Client: The target is an HPr domain-containing protein from Paenibacillaceae: MRVHQFTVQSNLDRAHLLRIANEASRFASDIRVSFGPDTNRREVDVKSLLGMMLTIIPANTEICLTTRGKDELEALEYVQSLFEQIIIAPSM

The starting antibody Fv, numbered sequentially along each chain, is: VH: EVQLVQSGAEVKKPGASVKVSCKASGYTFTDHLIHWVRQAPGQGLEWIGGINPFFGIAKYRQKFQGRVTMTADTSTSTVYMELSSLRSEDTAVYYCARFYIGLVNMRVTFPLDVWGQGTLVTVSS VL: DVQVTQSPSSLSASVGDRVTITCRSSQSLQDRRRFNSLSWYLHKPGKAPQLLIYEISNRASGVPDRFSGSGSGTDFTLTISSLQPEDFATYYCMQADAVTATFGQGTKVEIK

Structure prediction before any mutation:
């Protein structure tokens, strides 16, 4: 199992998440994102078009990306890179 | 079949602005970033910045921050780079290139795999 | 900020020679928090740059076997095993993450 945590800088809505879902379908691994406060934590299957279509992740939300399976390293690297391309990193 | 076709050469005076276009074809326009790279006479390749055309989000090299704006028009599959407050040092050939996310040997890779033909921008009095 | 330095800045060689160009980056490609890649480009006057090698050692489509890449960490090498007349060009390495790119200053290869 591979895990990566990061914070989104802008709202992630249906368009963002559907794009990622389409690209993620190429991997055999189970791919999940979880977010939200401990009292109402959400988990979404990244390969589920319906689940991703119904999801909104507000700006400043910490996301936990998890991959599990035989191609879990490739899946993590690729899906993380897609998120990085749609998330504005803070200026340093 | 993947092609990037740029607008024609431009001649500008110092202090003006230039807007170069890059029309993409042969792939899903919103799936890949477009980067801009320039080469001034006698100089090497210099990365200017890149744009995510799906979200209209751009990142610029710090040197150009405040003078460059990149935009995308998904209806025409075209990105634009506008450079303002032009100086003679901005005389260069400007290229757009597709920034491809690939996988090889279980590793992600980020090549500039397809390039536009280049646009000469000349800044002279 | 990533800095990428090539060596040499220029070289002269004869057809058939083995040519070696080096690239050194200020940041390792093995940073687990950000994935970086290293690629090589050929650029001839009046033409657009052309991808030669991606992810250190993989030849792009149509690139002849005489081109090879190697390296790890911060140090990378492009080798032309037997220089041909059409190999006159300036060669660039580029380090990129998912959103940004940095070119080396270039190495001009000239025939004697």
């Amino acid at each position: 199992m591979r895990v990566h945590q990061f914070t989104v800088q802008s709202n992630l809505d249906r368009a963002h998440l559907l794009r990622i879902a389409n690209e993620a379908s190429r991997f055999a691994s189970d791919i999940r994102v979880s977010f939200g406060p401990d009292t109402n934590r959400r988990e979404v299957d990244v390969k589920s078009l319906l689940g991703m279509m119904l999801t909104i992740i507000p700006a400043n939300t910490e996301i936990c990306l998890t991959t599990r399976g035989k191609d879990e390293l490739e899946a993590l690297e690729y899906v993380q890179s897609l998120f990085e391309q749609i998330i504005i990193a803070p200026s340093m | 079949e993947v092609q990037l076709v740029q607008s024609g050469a431009e001649v500008k005076k110092p202090g003006a602005s230039v807007k170069v276009s890059c029309k993409a074809s042969g792939y899903t326009f919103t799936d890949h970033l477009i980067h801009w790279v320039r080469q001034a006479p006698g100089q090497g390749l210099e990365w200017i910045g890149g744009i995510n055309p799906f979200f209209g989000i751009a990142k610029y090299r710090q040197k150009f921050q405040g003078r460059v704006t990149m935009t995308a028009d998904t209806s025409t599959s075209t990105v634009y780079m506008e450079l303002s407050s032009l100086r003679s040092e901005d005389t260069a050939v400007y290229y757009c290139a597709r920034f491809y996310i690939g996988l090889v040997n279980m590793r992600v890779t980020f090549p500039l795999d397809v390039w536009g033909q280049g646009t000469l921008v000349t800044v002279s009095s | 900020d990533v800095q990428v330095t090539q060596s040499p800045s220029s070289l002269s060689a004869s057809v058939g020679d083995r040519v070696t160009i080096t690239c050194r980056s200020s940041q390792s490609l093995q940073d687990r928090r950000r994935f970086n890649s290293l690629s090589w480009y050929l650029h001839k006057p009046g033409k657009a740059p052309q991808l030669l090698i991606y992810e250190i050692s993989n030849r792009a489509s149509g690139v002849p076997d005489r081109f090879s890449g190697s390296g790890s960490g911060t140090d990378f090498t492009l080798t032309i095993s037997s220089l041909q007349p059409e190999d006159f060009a300036t060669y660039y390495c580029m380090q990129a993450d998912a959103v940004t790119a940095t070119f080396g200053q270039g190495t001009k290869v000239e025939i004697k």

Consultant: All the structures and outcomes discussed here are computed predictions, and none is a laboratory measurement.

Client: How does the first candidate, heavy-chain F99->S, fare?

Consultant: Its predicted affinity is lower than that of the starting design, our reference. Heavy-chain F99, in CDR-H3, only grazes target Q85, and with serine the antibody has no reliable placement. So slight a contact hardly explains the loss, though the ring may support the loop's shape.

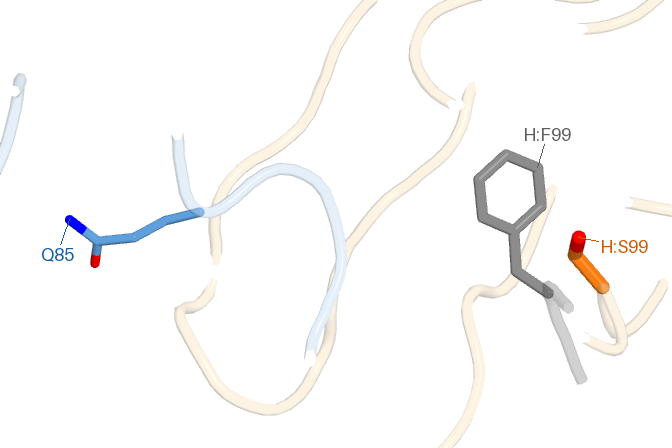
Heavy-chain F99->S beside target Q85, with the old side chain gray, the new one orange and the target's residues blue. These views use one predicted model apiece and draw its polar contacts as dashes; only those that persist from model to model count as bonds in the text.

Client: What about heavy-chain F54->S/F55->T, in CDR-H2?

Consultant: Predicted binding is about the same, so the reference stays. Position 54 trades packing on target A15 for a hydrogen bond to H16, while position 55 gives up most of its contact with target H16 and I86. Elsewhere, heavy-chain D31, I101 and M106 gain packing on target R19, L82 and F27, respectively, and heavy-chain T30 loses its backbone hydrogen bond to R19. The gains and losses may cancel.

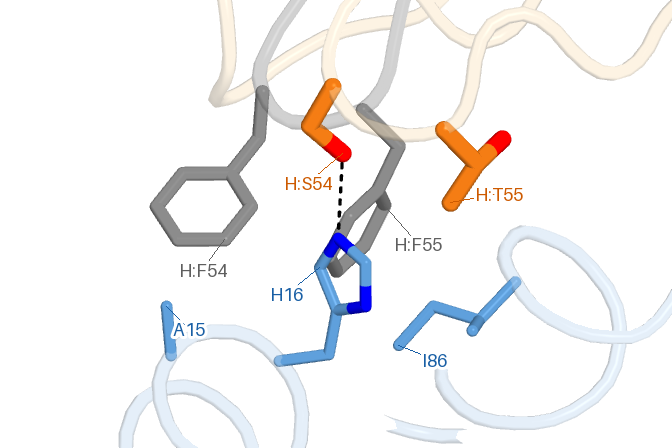
Heavy-chain F54->S/F55->T with target A15, H16 and I86.

Client: And heavy-chain F55->V alone?

Consultant: The modelled interaction is essentially unchanged. Valine rests against target H16 and I86 as phenylalanine does, which suggests that this patch does not require an aromatic ring.

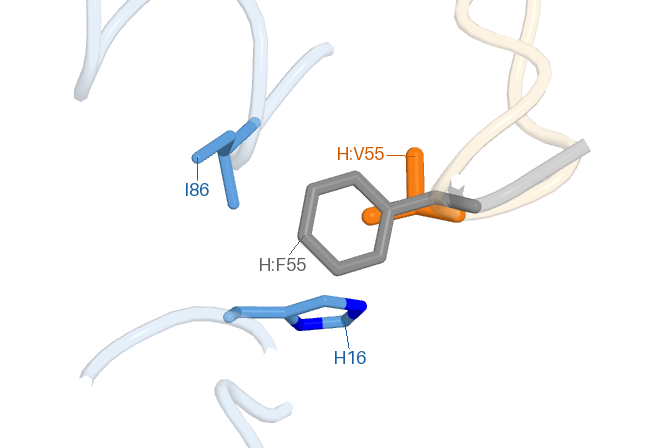
Heavy-chain F55->V next to target H16 and I86.

Client: What happens with heavy-chain L103->V/light-chain A98->Y?

Consultant: This pair is predicted to diminish binding. In the reference, heavy-chain L103 in CDR-H3 lies against target F27, E74 and Y78. Light-chain A98, in CDR-L3, meets target S81 and E84 and makes a backbone hydrogen bond to Q85. The candidate's pose is uncertain, and either valine's shorter reach or tyrosine's bulk could be responsible.

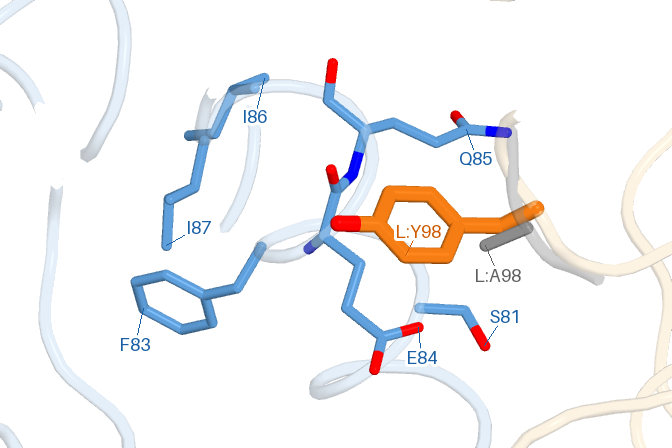
Light-chain A98->Y, overlaid on the reference pose, near target S81, E84 and Q85.

Client: How about light-chain A98->I by itself?

Consultant: It is predicted to bind more weakly. Alanine's contacts with target S81, E84 and Q85 give way to an arrangement too uncertain to read. Where the backbone comes close enough to hydrogen bond to the target's helix, there is probably little room for a large side chain.

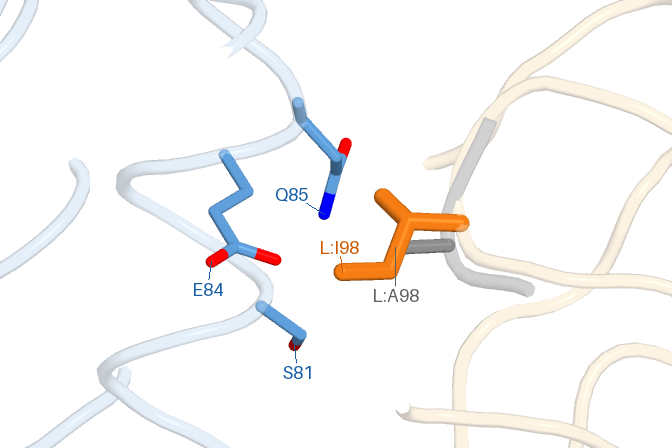
Light-chain A98->I with target S81, E84 and Q85.

Client: What does heavy-chain V108->N do?

Consultant: The modelled interaction gets weaker. This CDR-H3 valine both presses against target E77 and forms a backbone hydrogen bond with it. No dependable complex emerges with asparagine, whose polar amide may be a poor substitute for valine's compact, nonpolar surface.

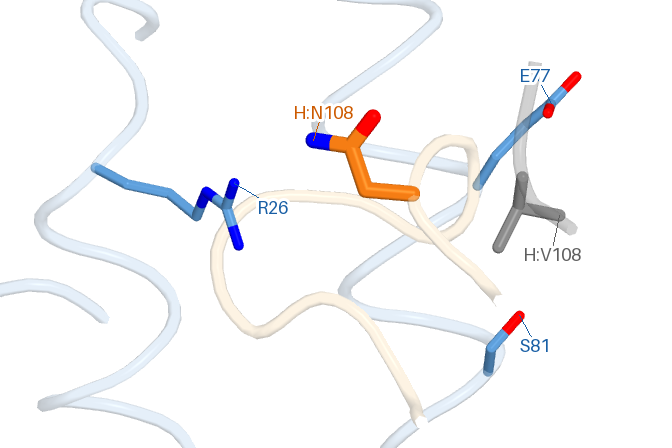
Heavy-chain V108->N, overlaid on the reference pose, with target R26, E77 and S81.

Client: And heavy-chain N52->S/I57->G, in CDR-H2?

Consultant: Predicted affinity is higher, and this candidate becomes the reference. Heavy-chain N52 hydrogen bonds to the backbone of target Q85, which serine only brushes. Heavy-chain I57 leans on target I88, whereas glycine just skims I87, I88 and A89. Heavy-chain F54 gains packing on target R19, but the contacts do not readily explain the improvement. Smaller residues may let the loop settle differently, and neither replacement can be credited alone.

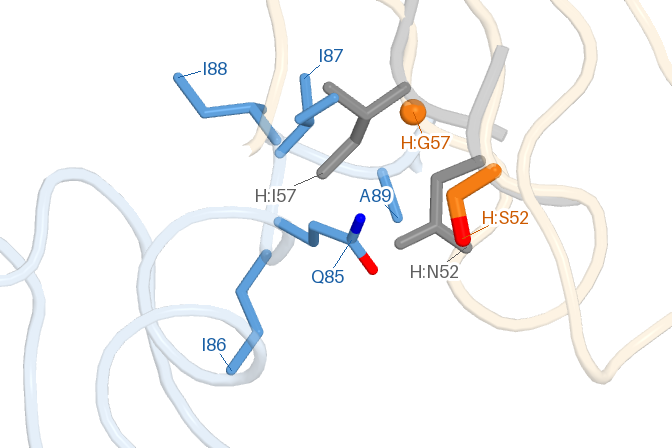
Heavy-chain N52->S/I57->G alongside target Q85 through A89.

Client: From there, what about heavy-chain G57->V/R107->E?

Consultant: Predicted affinity is far lower, with no trustworthy pose. Heavy-chain R107, in CDR-H3, forms a salt bridge with target E77, so glutamate would put like charges together. Valine also adds bulk near target I87 through A89. Either change could do the damage.

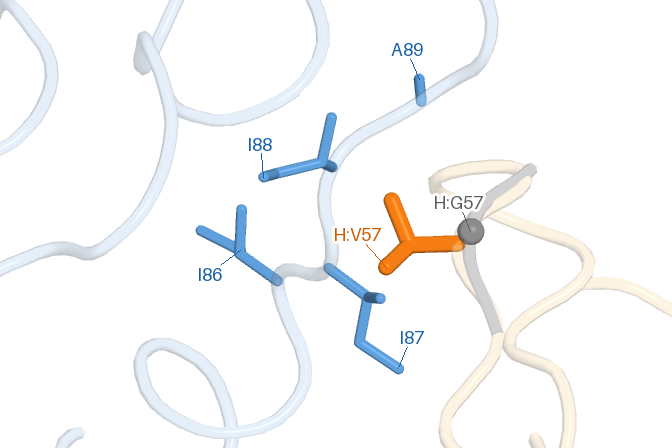
Heavy-chain G57->V, overlaid on the reference pose, beside target I86 through A89.

Client: How does heavy-chain G57->A compare?

Consultant: It is predicted to bind much more weakly. Glycine's light touch on target I87 through A89 is replaced by an unresolved pose. Since only a methyl group is added, the loop may need glycine's small size or unusual backbone angles. The starting design accommodates isoleucine here alongside heavy-chain N52, so any such need seems to depend on having S52.

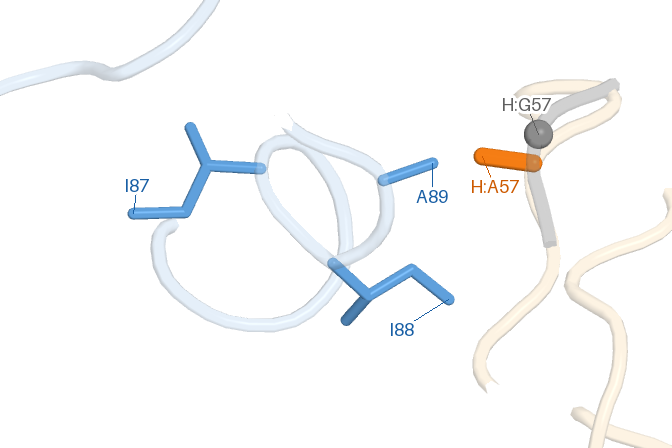
Heavy-chain G57->A with target I87, I88 and A89.

Client: What of heavy-chain G57->L/L103->M?

Consultant: The modelled interaction gets much weaker. Leucine replaces the glycine near target I88, methionine alters the CDR-H3 surface facing target Y78, and the new contacts cannot be assigned. Given the alanine result, losing glycine could be enough, which leaves methionine's own effect unknown.

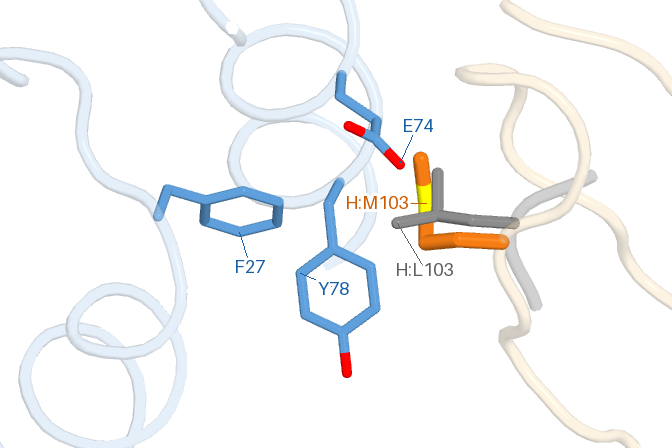
Heavy-chain L103->M among target F27, E74 and Y78.

Client: And heavy-chain I101->Y, in CDR-H3?

Consultant: That is predicted to diminish binding sharply. Isoleucine sits against Y78 and Q85 on a target helix, while the tyrosine candidate finds no convincing placement. A broad, rigid ring may not fit between loop and helix.

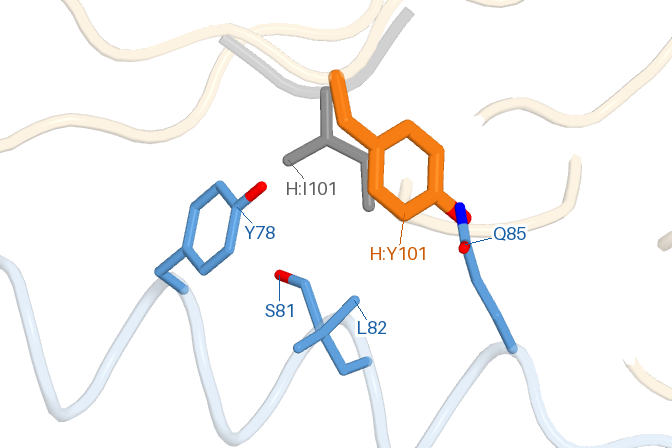
Heavy-chain I101->Y, overlaid on the reference pose, with target Y78, S81, L82 and Q85.

Client: What comes of heavy-chain M106->G/light-chain V99->G?

Consultant: It is far inferior by the score. In the reference, heavy-chain M106 contacts target L73 and E74, and light-chain V99 contacts target Q85. The candidate's geometry is unclear. Glycines remove those side chains and may loosen both CDR3 loops, but their effects cannot be separated.

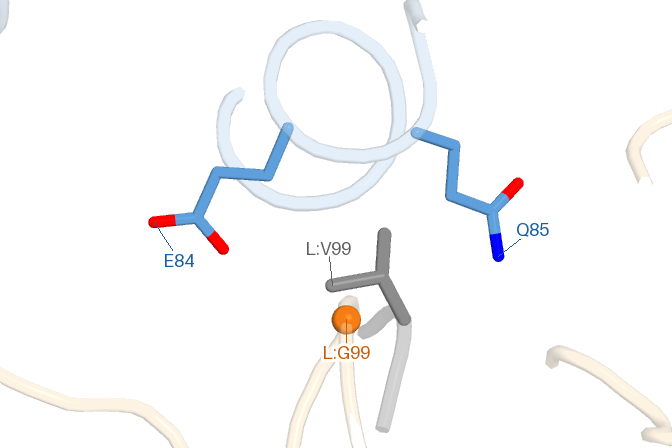
Light-chain V99->G, overlaid on the reference pose, near target E84 and Q85.

Client: How about heavy-chain G57->A/Y100->N?

Consultant: Predicted affinity is much lower, and the pose is unreliable. Heavy-chain Y100, in CDR-H3, has no consistent target contact to lose. Alanine at position 57, near target I88, already brings a large drop alone, so this says little about asparagine.

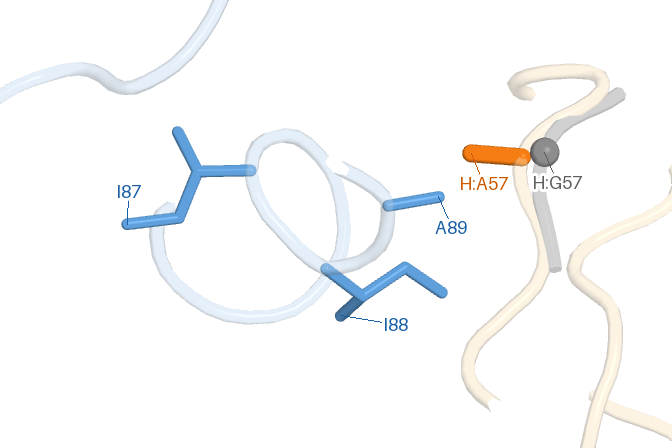
Heavy-chain G57->A beside target I87, I88 and A89.

Client: What about heavy-chain D31->L/L33->I, in CDR-H1?

Consultant: This candidate is predicted to bind more weakly, and in a different pose. Heavy-chain D31 makes a backbone hydrogen bond to target R19, though it lies near the like-charged E23. Leucine instead meets target Y78, with backbone hydrogen bonds to S81 and Q85. Position 33 keeps target Q85 and adds I88. Any relief of charge repulsion apparently fails to make up for leaving the earlier arrangement.

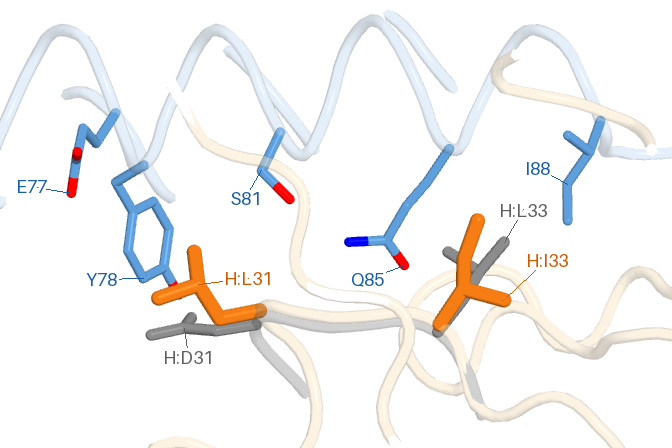
Heavy-chain D31->L/L33->I, with the reference overlaid on the new pose, near target Y78, S81, Q85 and I88.

Client: And heavy-chain L33->Q/F99->L?

Consultant: The modelled interaction gets far weaker, with no well-defined complex. Heavy-chain L33 normally rests on target Q85, which heavy-chain F99 scarcely reaches. Glutamine may spoil that packing, or losing the ring may unsettle CDR-H3.

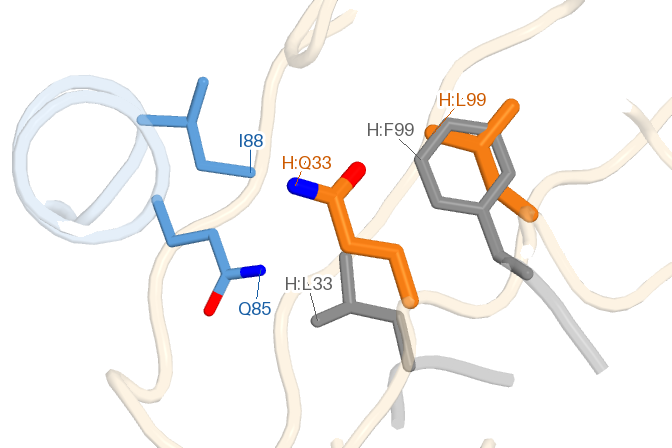
Heavy-chain L33->Q/F99->L with target Q85 and I88.

Client: How does heavy-chain F99->L/R107->K fare?

Consultant: It is predicted to diminish binding greatly. Lysine keeps the positive charge but may not reproduce arginine's salt bridge to target E77, and the pose is too doubtful to tell. Every candidate lacking heavy-chain F99 loses ground, so lysine need not be the cause.

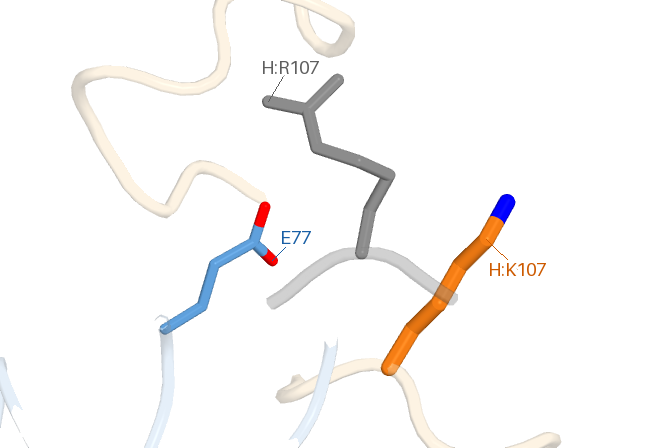
Heavy-chain R107->K opposite target E77.

Client: What does heavy-chain I101->M do?

Consultant: It is predicted to boost binding and is carried into the new reference. Where isoleucine contacts target Y78 and Q85, methionine also reaches S81 and L82. Its flexible, unbranched chain plausibly follows the helix surface better than branched isoleucine or rigid tyrosine. Packing also appears between heavy-chain F55 and target A15, heavy-chain Y60 and target S91, and light-chain A98 and target E84.

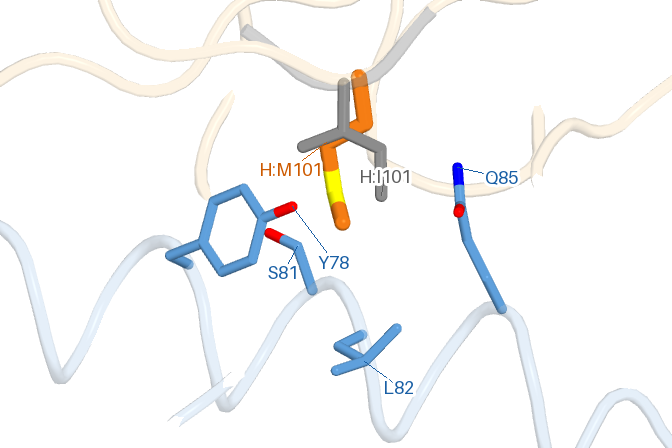
Heavy-chain I101->M with target Y78, S81, L82 and Q85.

Client: And heavy-chain F55->T/light-chain F35->R?

Consultant: This candidate is predicted to bind far more tightly and becomes the reference. Heavy-chain position 55 keeps target I86 but releases A15 and H16, while neighboring heavy-chain F54 picks up H16 and I86. In CDR-L1, light-chain F35 covers target L76, E77 and Q80, whereas arginine lies against E77 alone. Heavy-chain L103 exchanges target F27 for R26. Heavy-chain V108 loses its backbone hydrogen bond to target E77, and light-chain A98 loses its packing on target E84.

These contacts do not obviously explain so large a gain. Arginine may suit the acidic surface around target E77, although it shows no salt bridge. The earlier pair containing heavy-chain T55 is neutral, but neither replacement appears alone, so they share the credit.

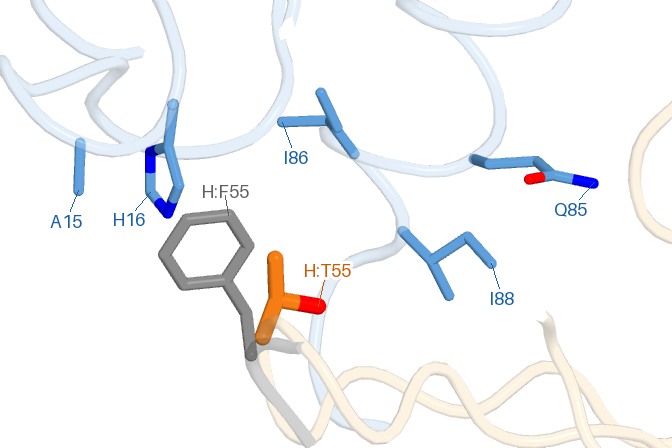
Heavy-chain F55->T near target A15, H16 and I86.

Client: Which design is best overall?

Consultant: That last reference, which is far superior to the start by the score and has a confidently predicted interface. It carries heavy-chain N52->S/F55->T/I57->G/I101->M and light-chain F35->R: VH: EVQLVQSGAEVKKPGASVKVSCKASGYTFTDHLIHWVRQAPGQGLEWIGGISPFTGGAKYRQKFQGRVTMTADTSTSTVYMELSSLRSEDTAVYYCARFYMGLVNMRVTFPLDVWGQGTLVTVSS VL: DVQVTQSPSSLSASVGDRVTITCRSSQSLQDRRRRNSLSWYLHKPGKAPQLLIYEISNRASGVPDRFSGSGSGTDFTLTISSLQPEDFATYYCMQADAVTATFGQGTKVEIK

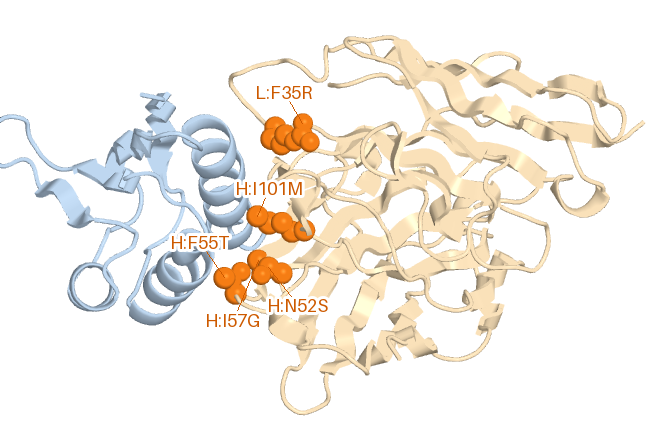
The whole final complex, with the target pale blue, the binder pale orange and side chains that differ from the start as orange spheres.

Client: So what does this target want from a binder?

Consultant: The predictions favor mostly nonpolar packing along the target's helical stretch from E74 to I86. CDR-H3 supplies much of it: flexible heavy-chain M101 lies on target Y78, S81 and L82, supported by heavy-chain L103, M106, V108 and F110. Heavy-chain L33, light-chain V99 and the small light-chain A98 gather around target Q85.

They also favor positive residues facing that helix's acids. In the final model, heavy-chain R107 forms a salt bridge with target E77, light-chain R35 packs against that same glutamate, and light-chain R34 pairs with target E84. At the other contacted helix, heavy-chain F54 covers target H16 and R19, and heavy-chain T30 and D31 make backbone hydrogen bonds to R19. Heavy-chain position 55 can be smaller, and S52 with G57 is the preferred pairing.

The predictions argue against bulk at light-chain 98 and, in the heavy chain, against tyrosine at 101, asparagine at 108, adding a side chain at 57 alongside S52, or removing the ring at 99. An acid facing target E77 also looks unfavorable, though the evidence comes from a paired replacement. Heavy-chain G57 and F99 hardly touch the target, yet the predictions favor keeping both.